# Mutating a nanobody against variola virus dUTPase

A lysine, with its long hydrocarbon stem and charged tip, sits on a strand two places from a leucine at this site on variola virus deoxyuridine 5'-triphosphate nucleotidohydrolase (dUTPase). The binder is a nanobody, numbered sequentially along its chain rather than by an antibody scheme.

Target sequence: MFNMNINSPVRFVKETNRAKSPTRQSPYAAGYDLYSAYDYTIPPGERQLIKTDISMSMPKFCYGRIAPRSGLSLKGIDIGGGVIDEDYRGNIGVILINNGKYTFNVNTGDRIAQLIYQRIYYPELKEVQSLDSTDRGDQGFGSTGLR

Starting nanobody: QVQLVESGGGLVQAGGSLRLSCAASGNIFSIFVMGWYRQTPGSQRELVATINSRFNGRAGNTNYVDSVKGRFTISGDNAKNTVYLQMSSLKPEDTAVYYCNLFSVPAYSGSGYDYWGQGTQVTVSS

The two are predicted to dock like this:
């Protein structure tokens, strides 16, 4: 069994005094809340880049995933993109997509997304002409059988 | 690479006006925020105003620090990738180096790129 001893805190910087520190609402919450540093108005059908004015040092062998909050998802507010690479040190931007029918307003200090730290490995890729057989083969949806 | 070229700074008496310009060139992603920040010696760089992309005949989202609301107006010309800061009713406390900023992300990422201009001095004499 491999025991991961990555107990060092994630370091973050407030780029401006408008930033609000990421927080986790409970000990087992999957993500840390991200907060808007500015005010925004997002008409229906549009998307908006929201600055958090937070930057951080991702843990080794992790990437950040910006994920939706369920309350906003119910209002039709979705996340665009959201991959924070391991070596990224810049301002974290959140793309909000308004798929609802009404203008959505974001105020400074609003919780707009959550950040989830996810383990990753970086395998080398080798191009081959065919793959080995498995019981599943190319049956199913997703990464298998799709080219 | 993105390059930002600022112009329009200078010396002006209190109550006067200046217009700053910032032209962006290079490979700019379609989703970005441009804006103006200012800094006095010994202080952190402070937001003045921002304007978001998608200015398509509509006013883009703008943000202003409270101390400039009603006096400064940020606007953009998306065809030229240029933003302007119209500064009116200038006060001595507006004296600072003004920096243009562009923050841009690829559509697939929350990892972005910050670009800064060289700064232009604005001096407001009493």

Every structure and outcome here is computed, and none is measured. Each trial mutates the baseline, the best design so far. At first that is the starting nanobody, which the prediction cannot place reliably on the target.

## Trial 1

What happens with G110→S in the binder's CDR3, where the glycine has no established contacts?

The mutation is predicted to be tolerated, with no real gain. Serine adds a hydroxyl and restricts the backbone, but the placement stays uncertain and the baseline stands.

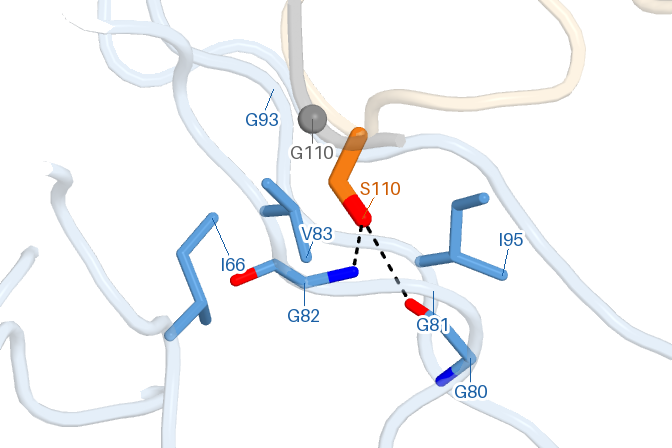
G110→S near target G82 and V83, with the old side chain gray, the new one orange and target residues blue. Throughout, dashed lines are the polar contacts of just the one model drawn; the text counts only contacts that most of the models share.

## Trial 2

How does F32→E fare, replacing a CDR1 ring of unknown contacts with an acid?

The modelled interaction gets weaker, and the mutation is dropped. No dependable pose emerges, though losing a hydrophobic ring could unsettle the loop.

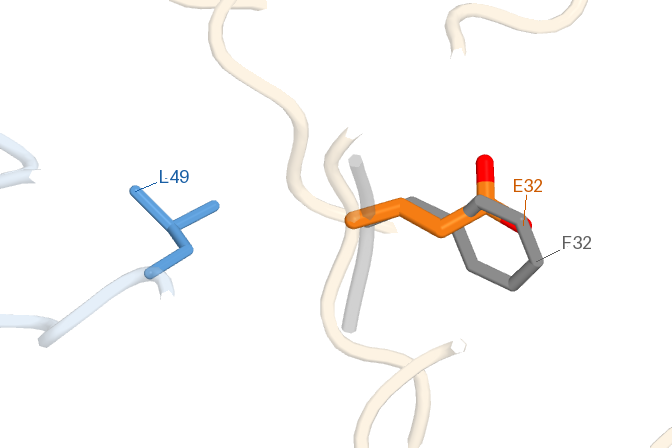
F32→E with target L49.

## Trial 3

What comes of N101→D, F103→R and G112→A, at CDR3 positions with no known partners?

The variant ranks lower and is set aside. It gains two charges and loses a flexible glycine, but with its position unresolved, no single mutation can be blamed.

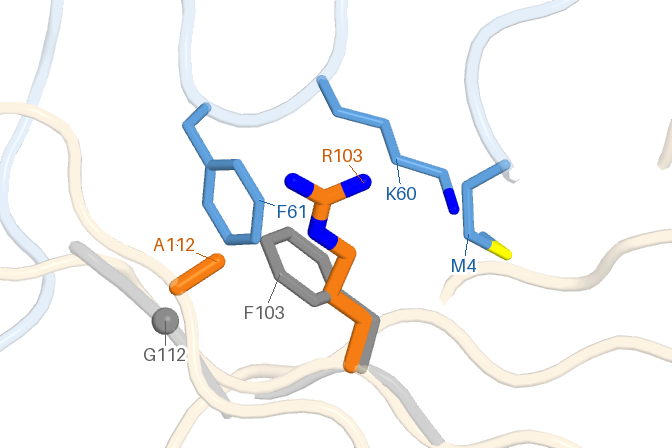
F103→R and G112→A with target M4, K60 and F61, the old binder laid onto the new pose.

## Trial 4

How does the binder respond to R54→D in CDR2 with S111→I and D114→S in CDR3, all at positions with undetermined contacts?

Together they are predicted to be damaging, so the baseline stays. The charge reversal, added bulk and lost acid cannot be judged separately, and the pose remains unclear.

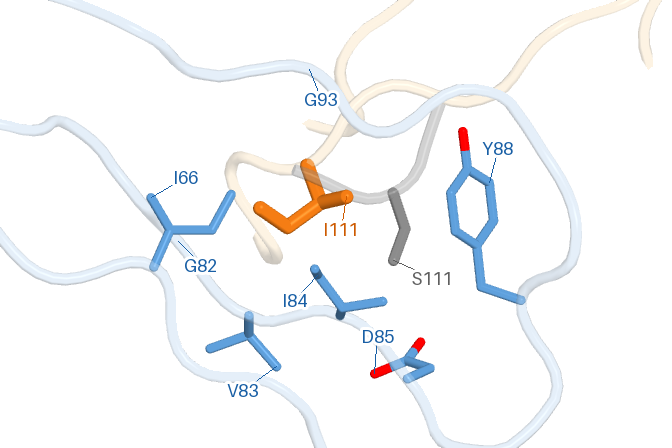
S111→I with target V83, D85 and Y88.

## Trial 5

What does S109→L do, putting a larger, nonpolar side chain on a still unplaced CDR3?

It ranks below the baseline and is discarded. There are no trustworthy contacts to explain why.

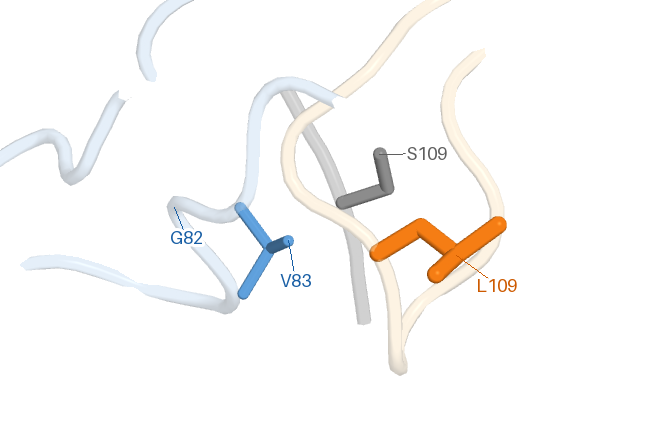
S109→L with target G82 and V83.

## Trial 6

Does V105→A matter, trimming a CDR3 valine whose partners are not established?

The modelled interaction is essentially unchanged, and valine stays. Since neither version docks convincingly, this says little about its role in a bound complex.

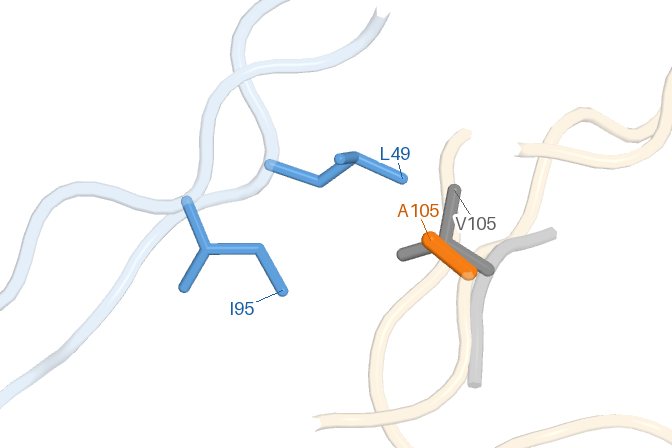
V105→A with target L49 and I95.

## Trial 7

What follows F103→I, which swaps a CDR3 ring of uncertain contacts for an aliphatic side chain?

The design ranks lower and is not kept. Isoleucine branches right beside the backbone, which may be awkward here, but no firm pose confirms that.

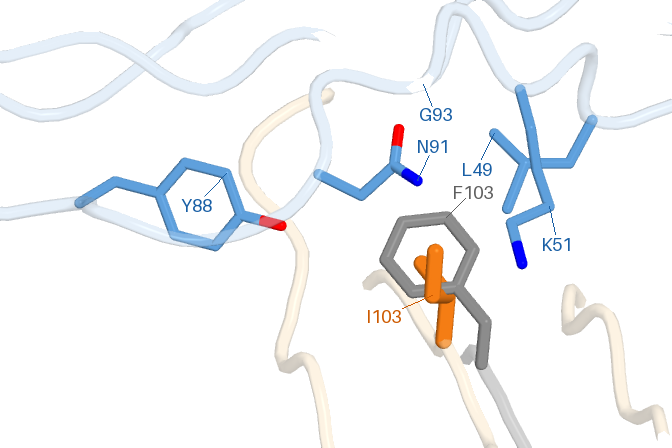
F103→I with target L49, K51 and N91.

## Trial 8

And F103→Y, which adds a hydroxyl to the same ring?

This is predicted to be tolerated, ranking about level with the baseline, which remains. Neither aromatic residue gives the binder a definite seat.

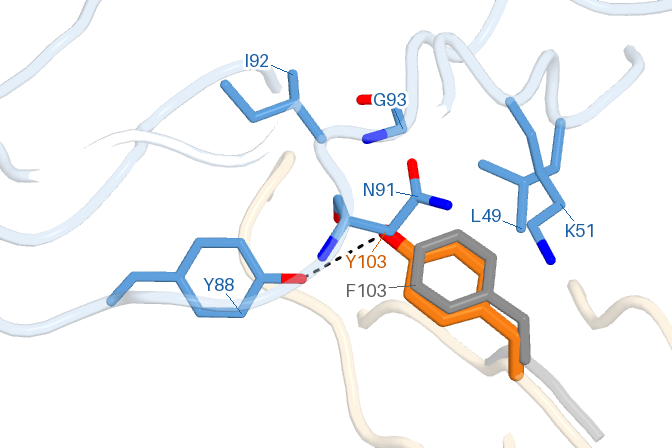
F103→Y with target L49, K51 and Y88.

## Trial 9

What if F103→Y comes with S109→D and D114→T, again without known CDR3 contacts?

The modelled interaction weakens, the pose is still doubtful, and the set is dropped. Tyrosine alone is neutral, so the cost probably involves the other mutations or the combination.

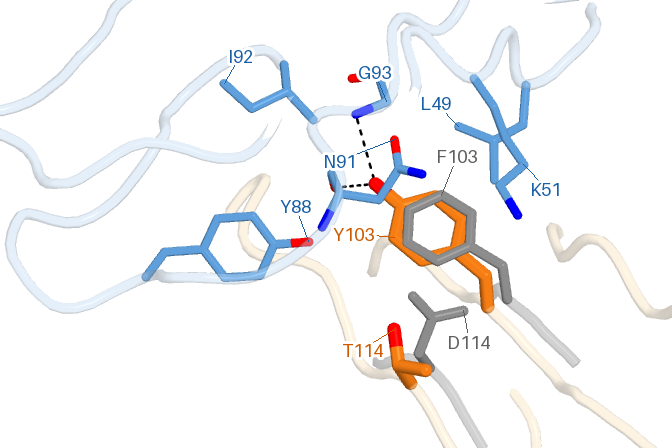
F103→Y and D114→T with target K51, Y88 and N91.

## Trial 10

How does N101→Y fare at the base of CDR3, where the asparagine has no assigned partner?

The prediction finds it damaging, and asparagine stays. A large ring may fit poorly in place of a small amide, though no reliable structure shows this.

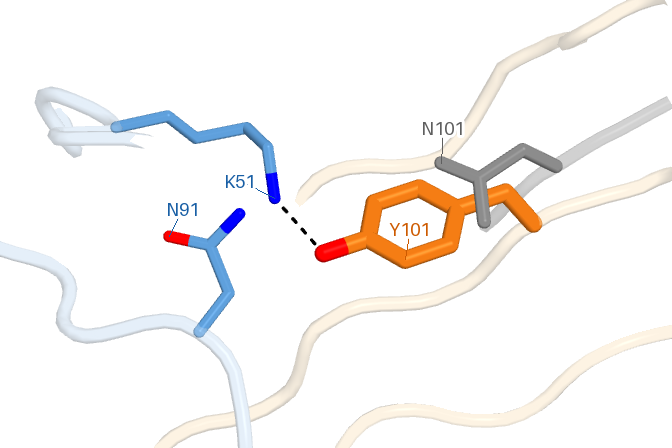
N101→Y with target K51 and N91.

## Trial 11

What is the effect of N52→L and R58→P in CDR2 with S111→D in CDR3, where contacts are likewise undefined?

A lower ranking leaves the baseline in place. The set removes an amide, constrains the backbone and makes the binder more negative, but the unsettled pose cannot show which matters.

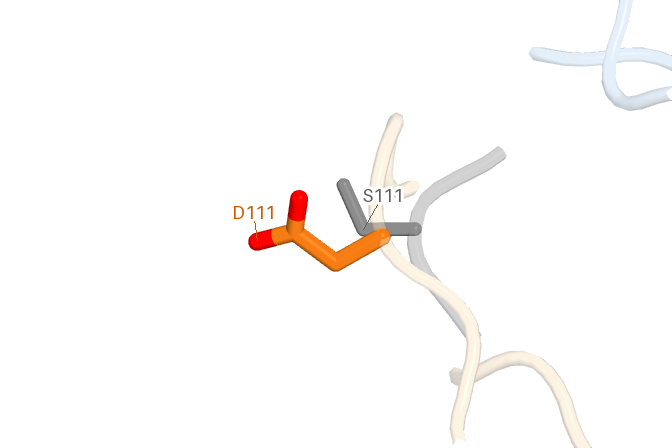
S111→D, with the old binder laid onto the new pose and no target residue close enough to draw.

## Trial 12

What does F103→L do, exchanging the unplaced CDR3 ring for leucine?

The modelled interaction gets much stronger, and this becomes the baseline. The binder now takes a credible pose, with L103 resting against target L49 and K51.

Leucine probably suits the nonpolar surface formed by L49 and the stem of K51. Hydrophobicity alone cannot explain the gain, since phenylalanine, tyrosine and isoleucine do not give it. Shape is the likelier reason: leucine is smaller than the rings and branches farther from the backbone than isoleucine.

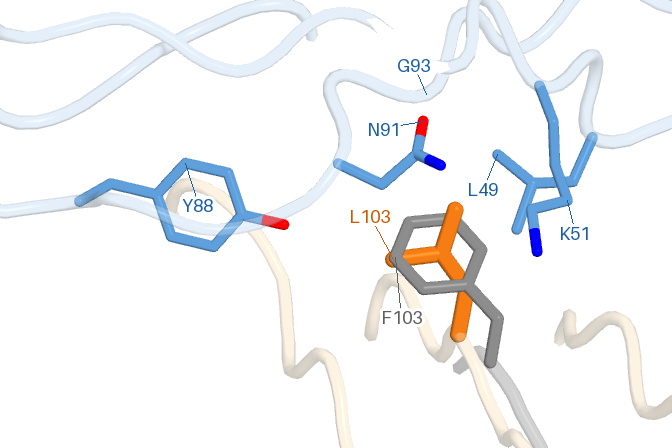
F103→L with target L49, K51 and N91.

## Trial 13

What about V33→I in CDR1 with R54→G and N56→G in CDR2? Binder V33 lies against target L49 and K51, while R54 and N56 make no lasting target contact.

The set is predicted to be advantageous and is carried forward. I33 keeps the same partners, neither glycine engages the target consistently, and binder F55 loses its contact with target R47. The extra carbon of isoleucine may fill the space better, or the glycines may let CDR2 relax, but the trial does not separate these effects.

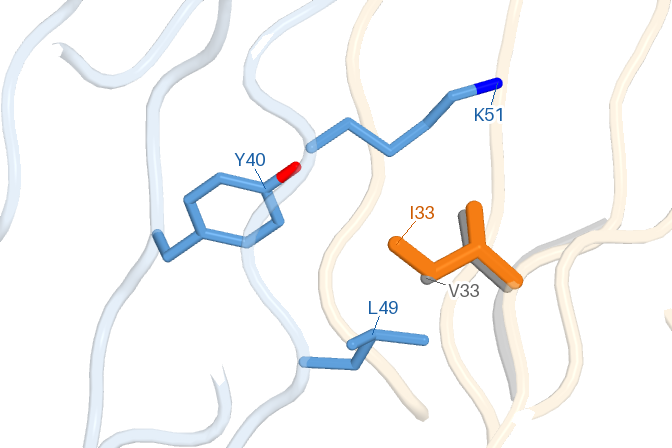
V33→I with target Y40, L49 and K51.

## Trial 14

What happens with I33→V, G54→R and, in CDR3, P106→G? Binder I33 contacts target L49 and K51, G54 has no steady partner, and P106 just grazes target I95.

The variant ranks far lower, so the baseline holds. V33 keeps L49 but loses K51, and G106 makes no stable contact. R54 forms a salt bridge with target E46 but also approaches the like charge of target R47. Elsewhere, binder I31 loses its packing on L49, and binder N52 loses both its contact with Y40 and its hydrogen bond to the L49 backbone.

Valine and arginine are both present in the successful variant of trial 12, so their return alone seems unlikely to explain so large a fall. Losing proline's rigidity may contribute, although that mutation is not isolated.

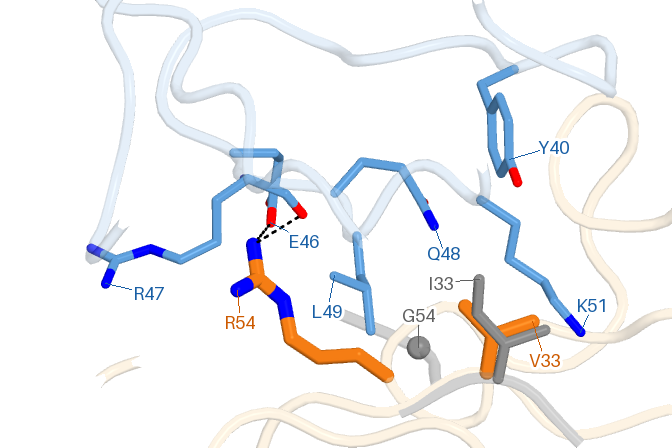
I33→V and G54→R with target E46, R47, L49 and K51.

## Trial 15

How do I31→F and I33→Y in CDR1 fare with F55→I in CDR2? Binder I31 rests on target R47 and L49, I33 on L49 and K51, and F55 on E46.

The modelled interaction becomes far weaker, and the mutations are dropped. The binder no longer has a reliable pose. Two rings may crowd the surface around L49, though losing the F55 ring could also matter.

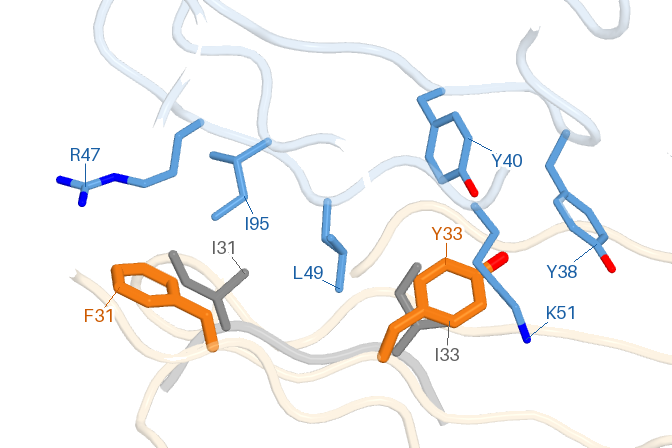
I31→F and I33→Y with target R47, L49 and K51, the variant laid onto the earlier design's pose.

## The best design

The best design comes from trial 13 and carries V33→I, R54→G, N56→G and F103→L. It ranks far higher than the start, and its predicted interface is moderately confident.

Final nanobody: QVQLVESGGGLVQAGGSLRLSCAASGNIFSIFIMGWYRQTPGSQRELVATINSGFGGRAGNTNYVDSVKGRFTISGDNAKNTVYLQMSSLKPEDTAVYYCNLLSVPAYSGSGYDYWGQGTQVTVSS

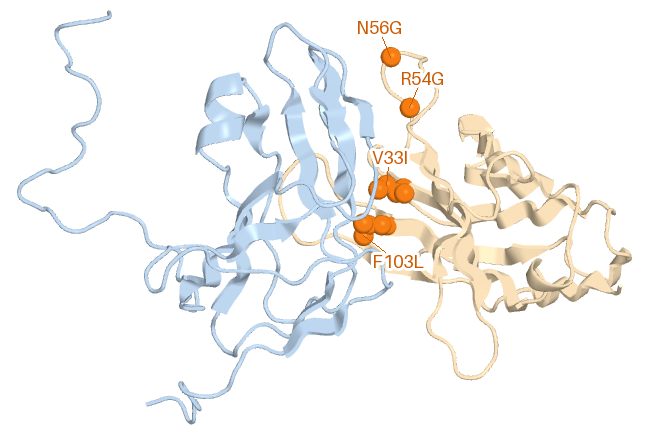
The final complex, with the target pale blue, the binder pale orange and side chains that differ from the start as orange spheres.

## What does this target want from a binder?

The predictions favor medium-sized aliphatic side chains around target L49, supplied by binder I31, I33, L103 and V105. I33 and L103 also lie against target K51, whose tip hydrogen-bonds with binder Y37 and N101. The clearest preference is for leucine at 103, the only gain traced to a single mutation.

Around this core, the model places mostly polar side chains. Binder N52 hydrogen-bonds to target Q48 and the L49 backbone, while R58 pairs with target E46, on which binder F55 also rests. In CDR3, S111 bonds to the backbone of target V83 and D85, and D114 to that of N91. Framework Q44, N61 and N63 add further bonds to the target backbone, and binder L47 lies on target R18 and Y38. None of these is tested alone in the final pose.

The predictions argue against rings or isoleucine at binder position 103, and against glutamate at 32, tyrosine at 101 and leucine at 109, all judged in the starting background. More tentatively, since the evidence comes from combined mutations, they favor keeping P106, keeping rings out of 31 and 33, and not counting on a salt bridge from 54 to target E46, with R47 so close by.